The target is the lipoate protein ligase C-terminal domain-containing protein of Mycoplasmopsis cynos.

Target sequence: MLGKNPEFSFFSEKKLDGGILGINANVKENKITQIKFEGDFLTLLGTEYIEKLLINQDFEKANIRKILLMVENLENYFGQISVNEIIDIMFGE

Starting minibinder sequence: MSEKKEILSKLNTALMNDFMYFLDYIDENAKDKALRKKIKRRARKAFLEVMSILADLLLGKSDDYEELIEALEELAETMEEIIEIIKEEQ

Predicted starting complex, target first:
Amino acid sequence: MLGKNPEFSFFSEKKLDGGILGINANVKENKITQIKFEGDFLTLLGTEYIEKLLINQDFEKANIRKILLMVENLENYFGQISVNEIIDIMFGE
Amino acid sequence: MSEKKEILSKLNTALMNDFMYFLDYIDENAKDKALRKKIKRRARKAFLEVMSILADLLLGKSDDYEELIEALEELAETMEEIIEIIKEEQ
């Protein structure tokens, strides 16, 4: 057996200058299988589009950062919350 | 069901990897900074549309494979046009 691939879930939440951001996620075989952004931050378009882009992506800081940086006008989804703040919550920093 | 999800997952990974190489191609070959920024923005928009559609298929929220095919065709056309733009800059 090549070893068992980990599967886990987490919820991580932090109060930021831009509001409260919580992240619920499931990870299996180092890939995001489910993710939901929650909280009271201002969002013009909601966060569902960003959640979709992260599905099936390797749960690695550099990879997630690259994906988030591709999104034009990220503030329409997360208001004042920055890419670095999202990454810090997602990876427990 | 498992095989279809596996194929879609592998396609998702392959598209992400190949698109990153295409962005490198643009960075290496488009000489003008303003042009490079504009064509990268256009490429990202087309790519992210494909990825959003693919995510819906992976999640079981959609079964519209024609939509995926159309988005892939648009991405391919966009990439071809960008390659031509870069060649004409030469």
């Amino acid at each position: 057996m090549l070893g068992k691939n980990p599967e886990f879930s987490f919820f991580s939440e932090k109060k930021l200058d831009g509001g409260i951001l919580g992240i619920n996620a499931n990870v299996k075989e180092n890939k995001i299988t489910q993710i939901k952004f929650e909280g009271d931050f201002l969002t013009l378009l909601g966060t569902e589009y960003i959640e979709k882009l992260l599905i099936n992506q390797d749960f690695e800081k550099a990879n997630i950062r690259k994906i988030l940086l591709m999104v034009e006008n990220l503030e329409n989804y997360f208001g004042q919350i920055s890419v670095n703040e999202i990454i810090d919550i997602m990876f427990g920093e | 069901m498992s095989e279809k999800k596996e194929i879609l997952s592998k396609l998702n990974t392959a598209l992400m990897n190949d698109f990153m190489y295409f962005l490198d191609y643009i960075d290496e070959n488009a000489k003008d900074k303003a042009l490079r920024k504009k064509i990268k923005r256009r490429a990202r928009k087309a790519f992210l549309e494909v990825m959003s559609i693919l995510a819906d298929l992976l999640l079981g929220k959609s079964d519209d494979y024609e939509e995926l095919i159309e988005a892939l065709e648009e991405l391919a056309e966009t990439m071809e046009e960008i390659i031509e733009i870069i060649k004409e800059e030469q």

Nothing here is measured in a laboratory: the structures and the effect of each mutation are all computational predictions.

## Step 1: F19R

F19, in the binder's first helix, rests against target M70. With arginine in its place, predicted binding is far weaker than for the starting design, which remains the incumbent. The variant has no reliable modelled placement. A charged side chain is probably a poor partner for the nonpolar methionine.

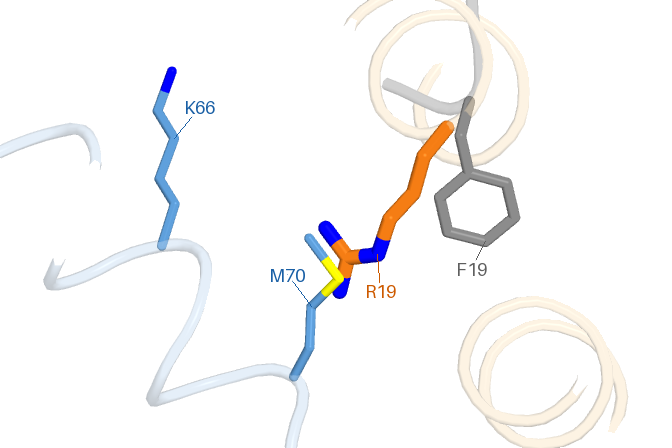
F19R overlaid on the earlier design's pose near target K66 and M70, with the old side chain gray, the new one orange and target residues blue. Only one of the repeated predictions is pictured each time, with dashes for its possible hydrogen bonds; the text follows the consensus of the predictions, so the two can differ.

## Step 2: F19Y

Tyrosine keeps the aromatic ring that meets target M70 and adds a hydroxyl. Predicted affinity falls sharply, and the mutation is dropped. Again the binder cannot be placed with confidence, suggesting that this position has little tolerance for polar groups or extra length.

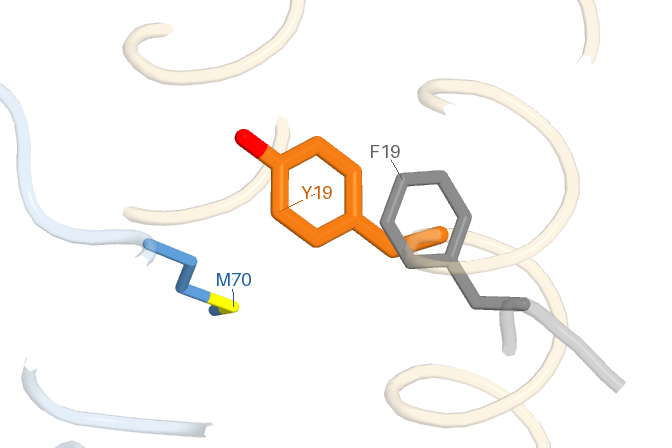
F19Y beside target M70.

## Step 3: S52A

Binder S52, in the second helix, lies against target Y49. Removing its hydroxyl is predicted to improve binding, and S52A becomes the incumbent. The alanine touches both Y49 and K52 on the target. Elsewhere, binder M20 reaches target I67, and contacts around M70 rearrange. Alanine favors helices and has no hydroxyl to bury, either of which may explain the gain.

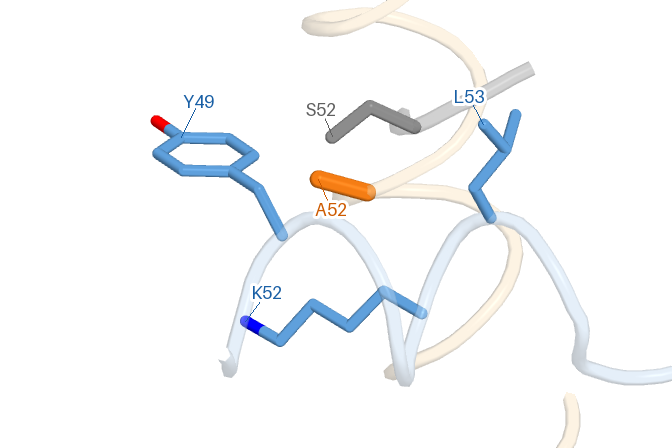
S52A with target Y49, K52 and L53.

## Step 4: F19R

Arginine again replaces the phenylalanine facing target M70, now in the S52A background. Predicted binding is much weaker, so F19 stays. No dependable bound structure emerges, and the improvement at binder position 52 apparently cannot offset a charge here.

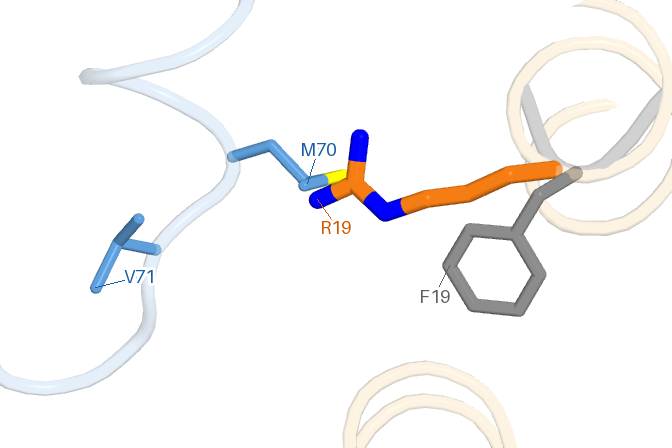
F19R overlaid on the earlier design's pose near target M70 and V71.

## Step 5: K37L

K37, in the binder's second helix, only grazes target E72. Leucine here is predicted to impair binding and is not kept. It makes no consistent contact with the target. The lysine may offer a loose electrostatic attraction to the glutamate that leucine cannot supply.

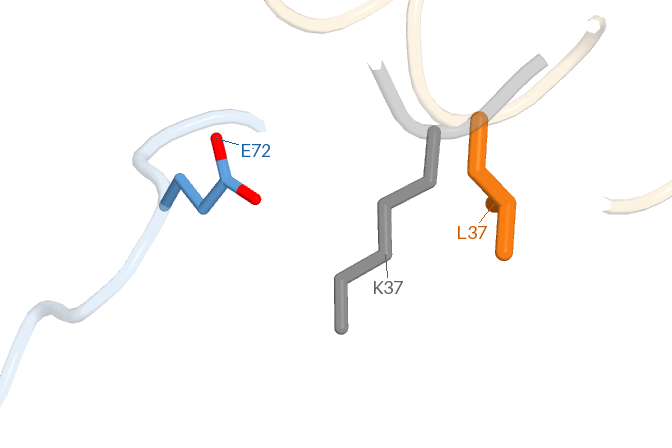
K37L near target E72.

## Step 6: E49D

This mutation shortens a second-helix glutamate that brushes target Y49. Predicted affinity falls, leaving the incumbent in place. The aspartate has no lasting contact with the target, although binder F47 regains one with M70. Shorter reach and aspartate's lower helix propensity are both plausible causes.

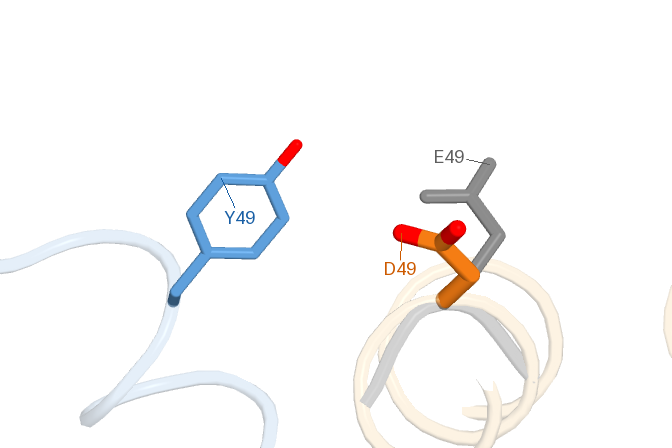
E49D near target Y49.

## Step 7: L59Q

Late in the binder's second helix, L59 sits against target I55. With glutamine, predicted binding is far stronger, and S52A/L59Q becomes the incumbent. Q59 keeps the I55 contact and adds a hydrogen bond to the backbone of target T33, in a strand. Binder E49 also forms a hydrogen bond with target Y49, and binder F47 returns to M70. Glutamine probably suits the site because its methylenes cover the isoleucine while its amide satisfies a backbone group.

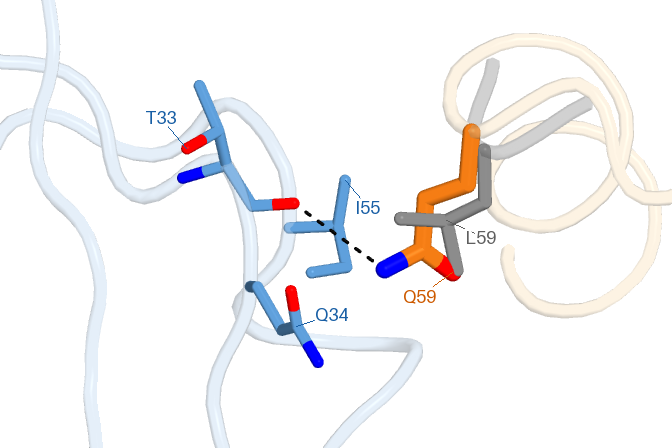
L59Q with target T33, Q34 and I55.

## Step 8: M51F

Binder M51 contacts target L53 from the second helix. Substituting phenylalanine lowers predicted affinity steeply, and methionine is retained. The ring still meets L53, and binder F19 picks up contact with M70, but binder M16 and M20 lose target I67, and F47 loses M70. The rigid ring may disturb neighboring packing that a flexible methionine accommodates.

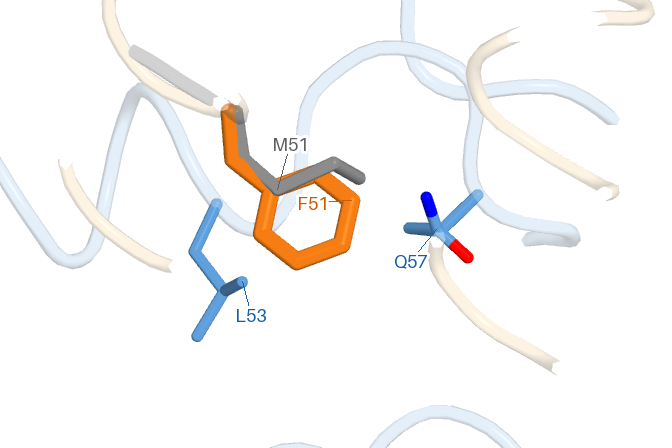
M51F with target L53 and Q57.

## Step 9: R44Q

R44, in the binder's second helix, lies along target E72, forms a salt bridge with it and hydrogen bonds to the M70 backbone. Predicted affinity rises with glutamine, making S52A/L59Q/R44Q the incumbent. Q44 touches target V71 and E72 and hydrogen bonds to the E72 backbone. Binder M16 and F19 gain contact with M70, and K40 with E72, while L58 loses I55. A smaller, neutral residue may settle against this loop well enough to outweigh the lost salt bridge.

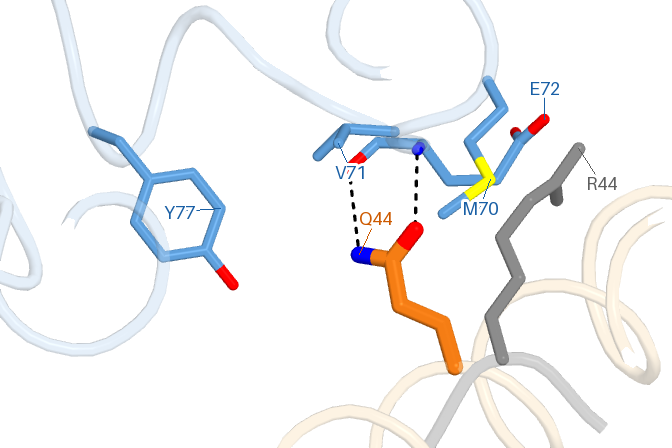
R44Q with target M70, V71, E72 and Y77.

## Step 10: L23V

Valine replaces L23, a first-helix residue of the binder that leans on target M70. Predicted binding is essentially unchanged, and the incumbent stands. The shorter side chain only skims M70, and binder M16 loses its contact there too, so these particular contacts seem dispensable.

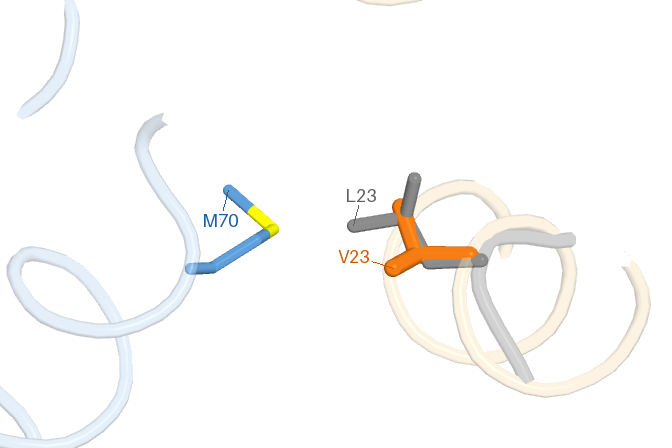
L23V beside target M70.

## Step 11: F47Y

From the binder's second helix, F47 touches target L53 and M70. Adding a hydroxyl leaves predicted affinity about level, and the mutation is not adopted. Y47 holds no stable target contact and binder M16 loses M70, but binder F19 now reaches L53, which may compensate. This position appears more forgiving of tyrosine than position 19.

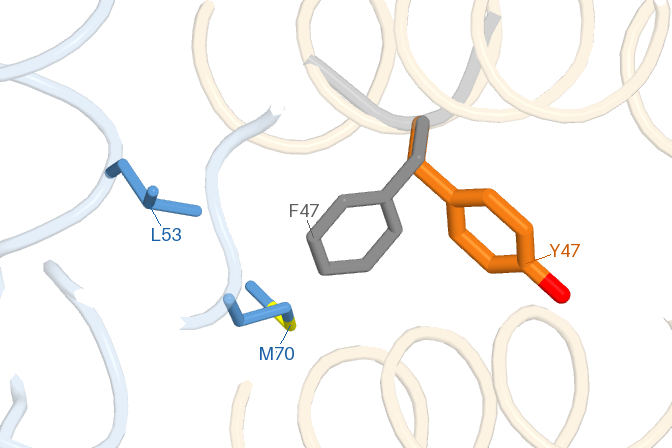
F47Y with target L53 and M70.

## Step 12: L58I

Binder L58, late in the second helix, abuts target N56. Isoleucine makes little difference to predicted binding, so leucine stays. The N56 contact persists, suggesting that either branching pattern can provide the nonpolar surface.

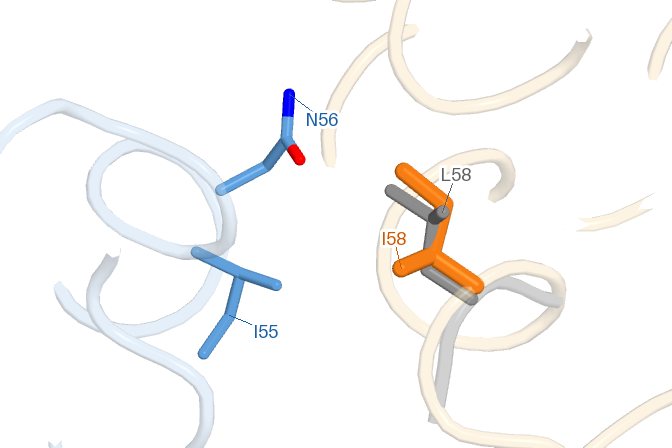
L58I with target I55 and N56.

## Step 13: Q44N

Asparagine shortens binder Q44, which touches target V71 and E72 and bonds to the E72 backbone. Predicted affinity holds about steady, and Q44 is kept. N44 preserves these contacts and adds a hydrogen bond to the M70 backbone, while binder R41 loses its bond to target N73 and binder L48 loses target Y49. The gains and losses may cancel.

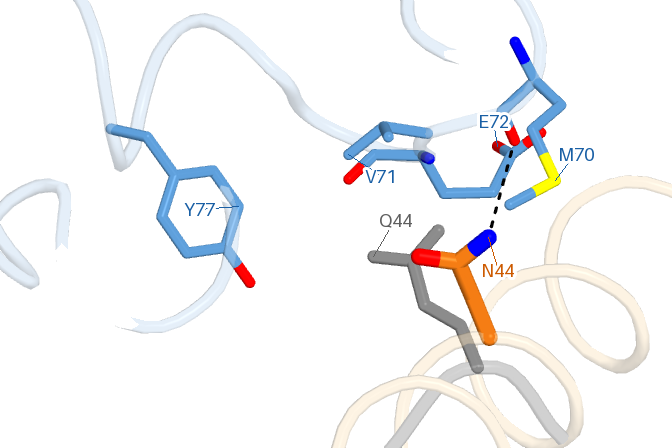
Q44N with target M70, V71, E72 and Y77.

## Step 14: N12L

N12, in the binder's first helix, lies against target N56 and hydrogen bonds to both N56 and Q57. Leucine is predicted to impair binding severely and is discarded. The variant has no trustworthy modelled position on the target. Leucine is similar in size but lacks the amide, so those hydrogen bonds likely help anchor the helix.

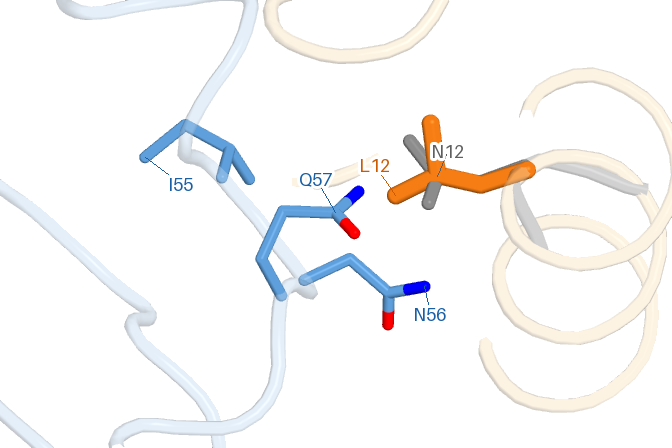
N12L overlaid on the earlier design's pose near target I55, N56 and Q57.

## Step 15: Q44M

Methionine removes the amide of binder Q44, the residue that meets target V71 and bonds to the E72 backbone. Predicted binding is comparable, and the incumbent is unchanged. M44 contacts target M70, V71 and E72 without any hydrogen bond. Since glutamine, asparagine and methionine fare alike, the earlier gain probably owes more to removing arginine's charge or bulk than to a specific bond.

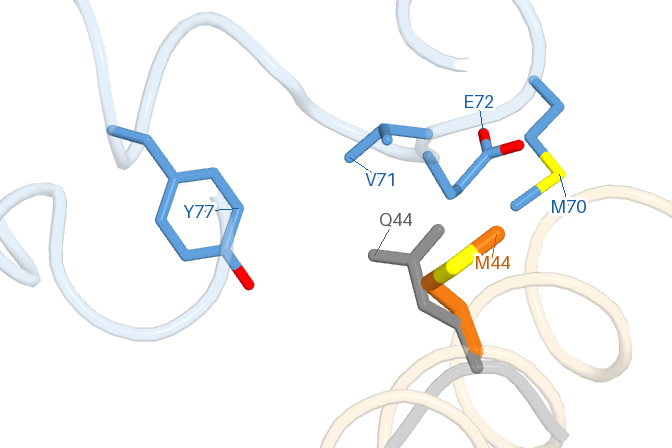
Q44M with target M70, V71, E72 and Y77.

## Step 16: L48H

Binder L48, in the second helix, nestles against target Y49 and L53. With histidine, predicted binding is weaker, so leucine is retained. H48 keeps only the L53 contact. Binder E49 also loses its hydrogen bond to target Y49, and Q44 its packing against E72. A flat, polar ring likely fits this hydrophobic surface less well.

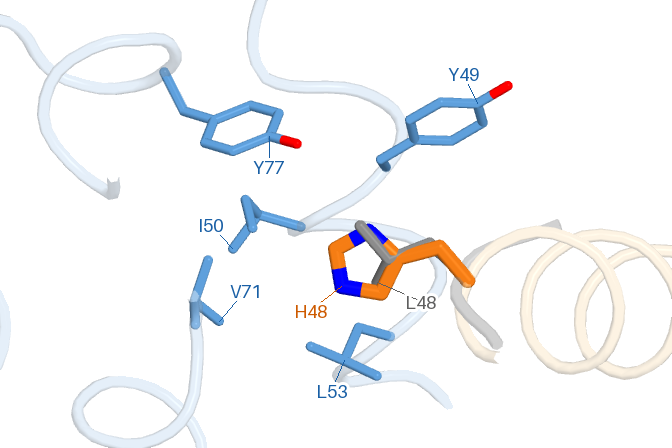
L48H with target Y49, I50, L53, V71 and Y77.

## Step 17: L23M

A longer, more flexible side chain replaces binder L23 next to target M70. Predicted affinity scarcely moves, and the mutation is set aside. M23 makes only glancing contact with target M70 and E72, and binder M16 loses M70. As with valine, the position seems tolerant of modest nonpolar changes.

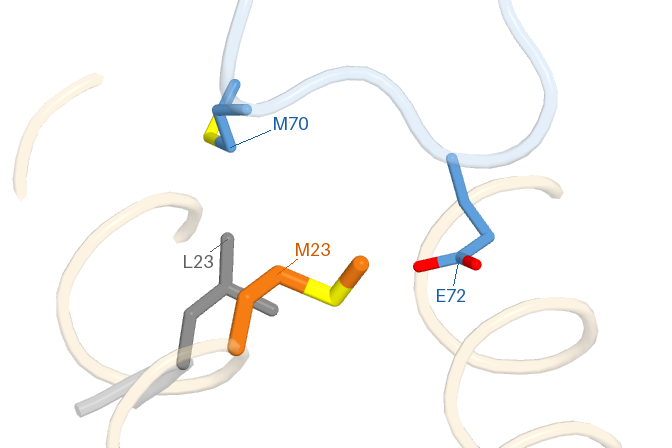
L23M with target M70 and E72.

## What the predictions favor

The best design carries R44Q/S52A/L59Q. Its modelled interface is confident, and its predicted binding is far stronger than that of the starting design.

Final sequence: MSEKKEILSKLNTALMNDFMYFLDYIDENAKDKALRKKIKRRAQKAFLEVMAILADLLQGKSDDYEELIEALEELAETMEEIIEIIKEEQ

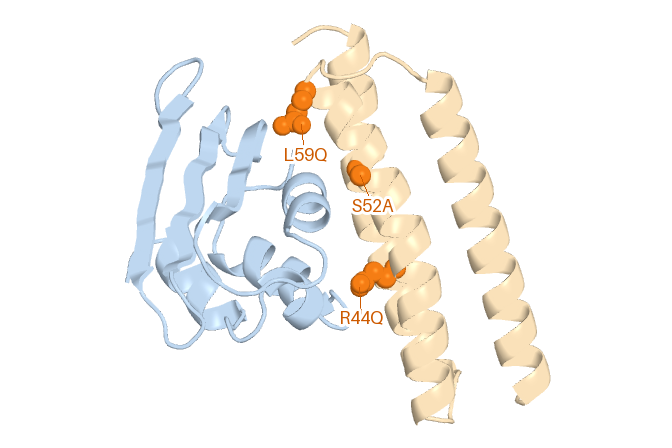
The final complex, with the target pale blue, the binder pale orange and the side chains changed by R44Q/S52A/L59Q as orange spheres.

The predictions favor nonpolar coverage of the target's helical surface around Y49, L53, I67 and M70. On the binder, this means phenylalanine at 19, leucine at 48, flexible methionine at 51 and a small alanine at 52. Binder M16 and M20 also cover this surface, though neither is tested by mutation.

Around that patch, the predictions favor amides that can form hydrogen bonds: binder N12 for target N56 and Q57, and binder Q59 for the T33 backbone. Binder position 44, facing the target's V71 and E72 loop, does better with a neutral side chain, whether amide or methionine, than with arginine. Binder K37 and E49 are worth keeping despite their slight initial contacts, whereas positions 23, 47 and 58 accept the conservative changes tried.

The substitutions predicted to cost most are arginine or tyrosine at binder position 19, leucine at 12 and phenylalanine at 51. Histidine at 48, leucine at 37 and aspartate at 49 carry smaller predicted penalties and are also best avoided.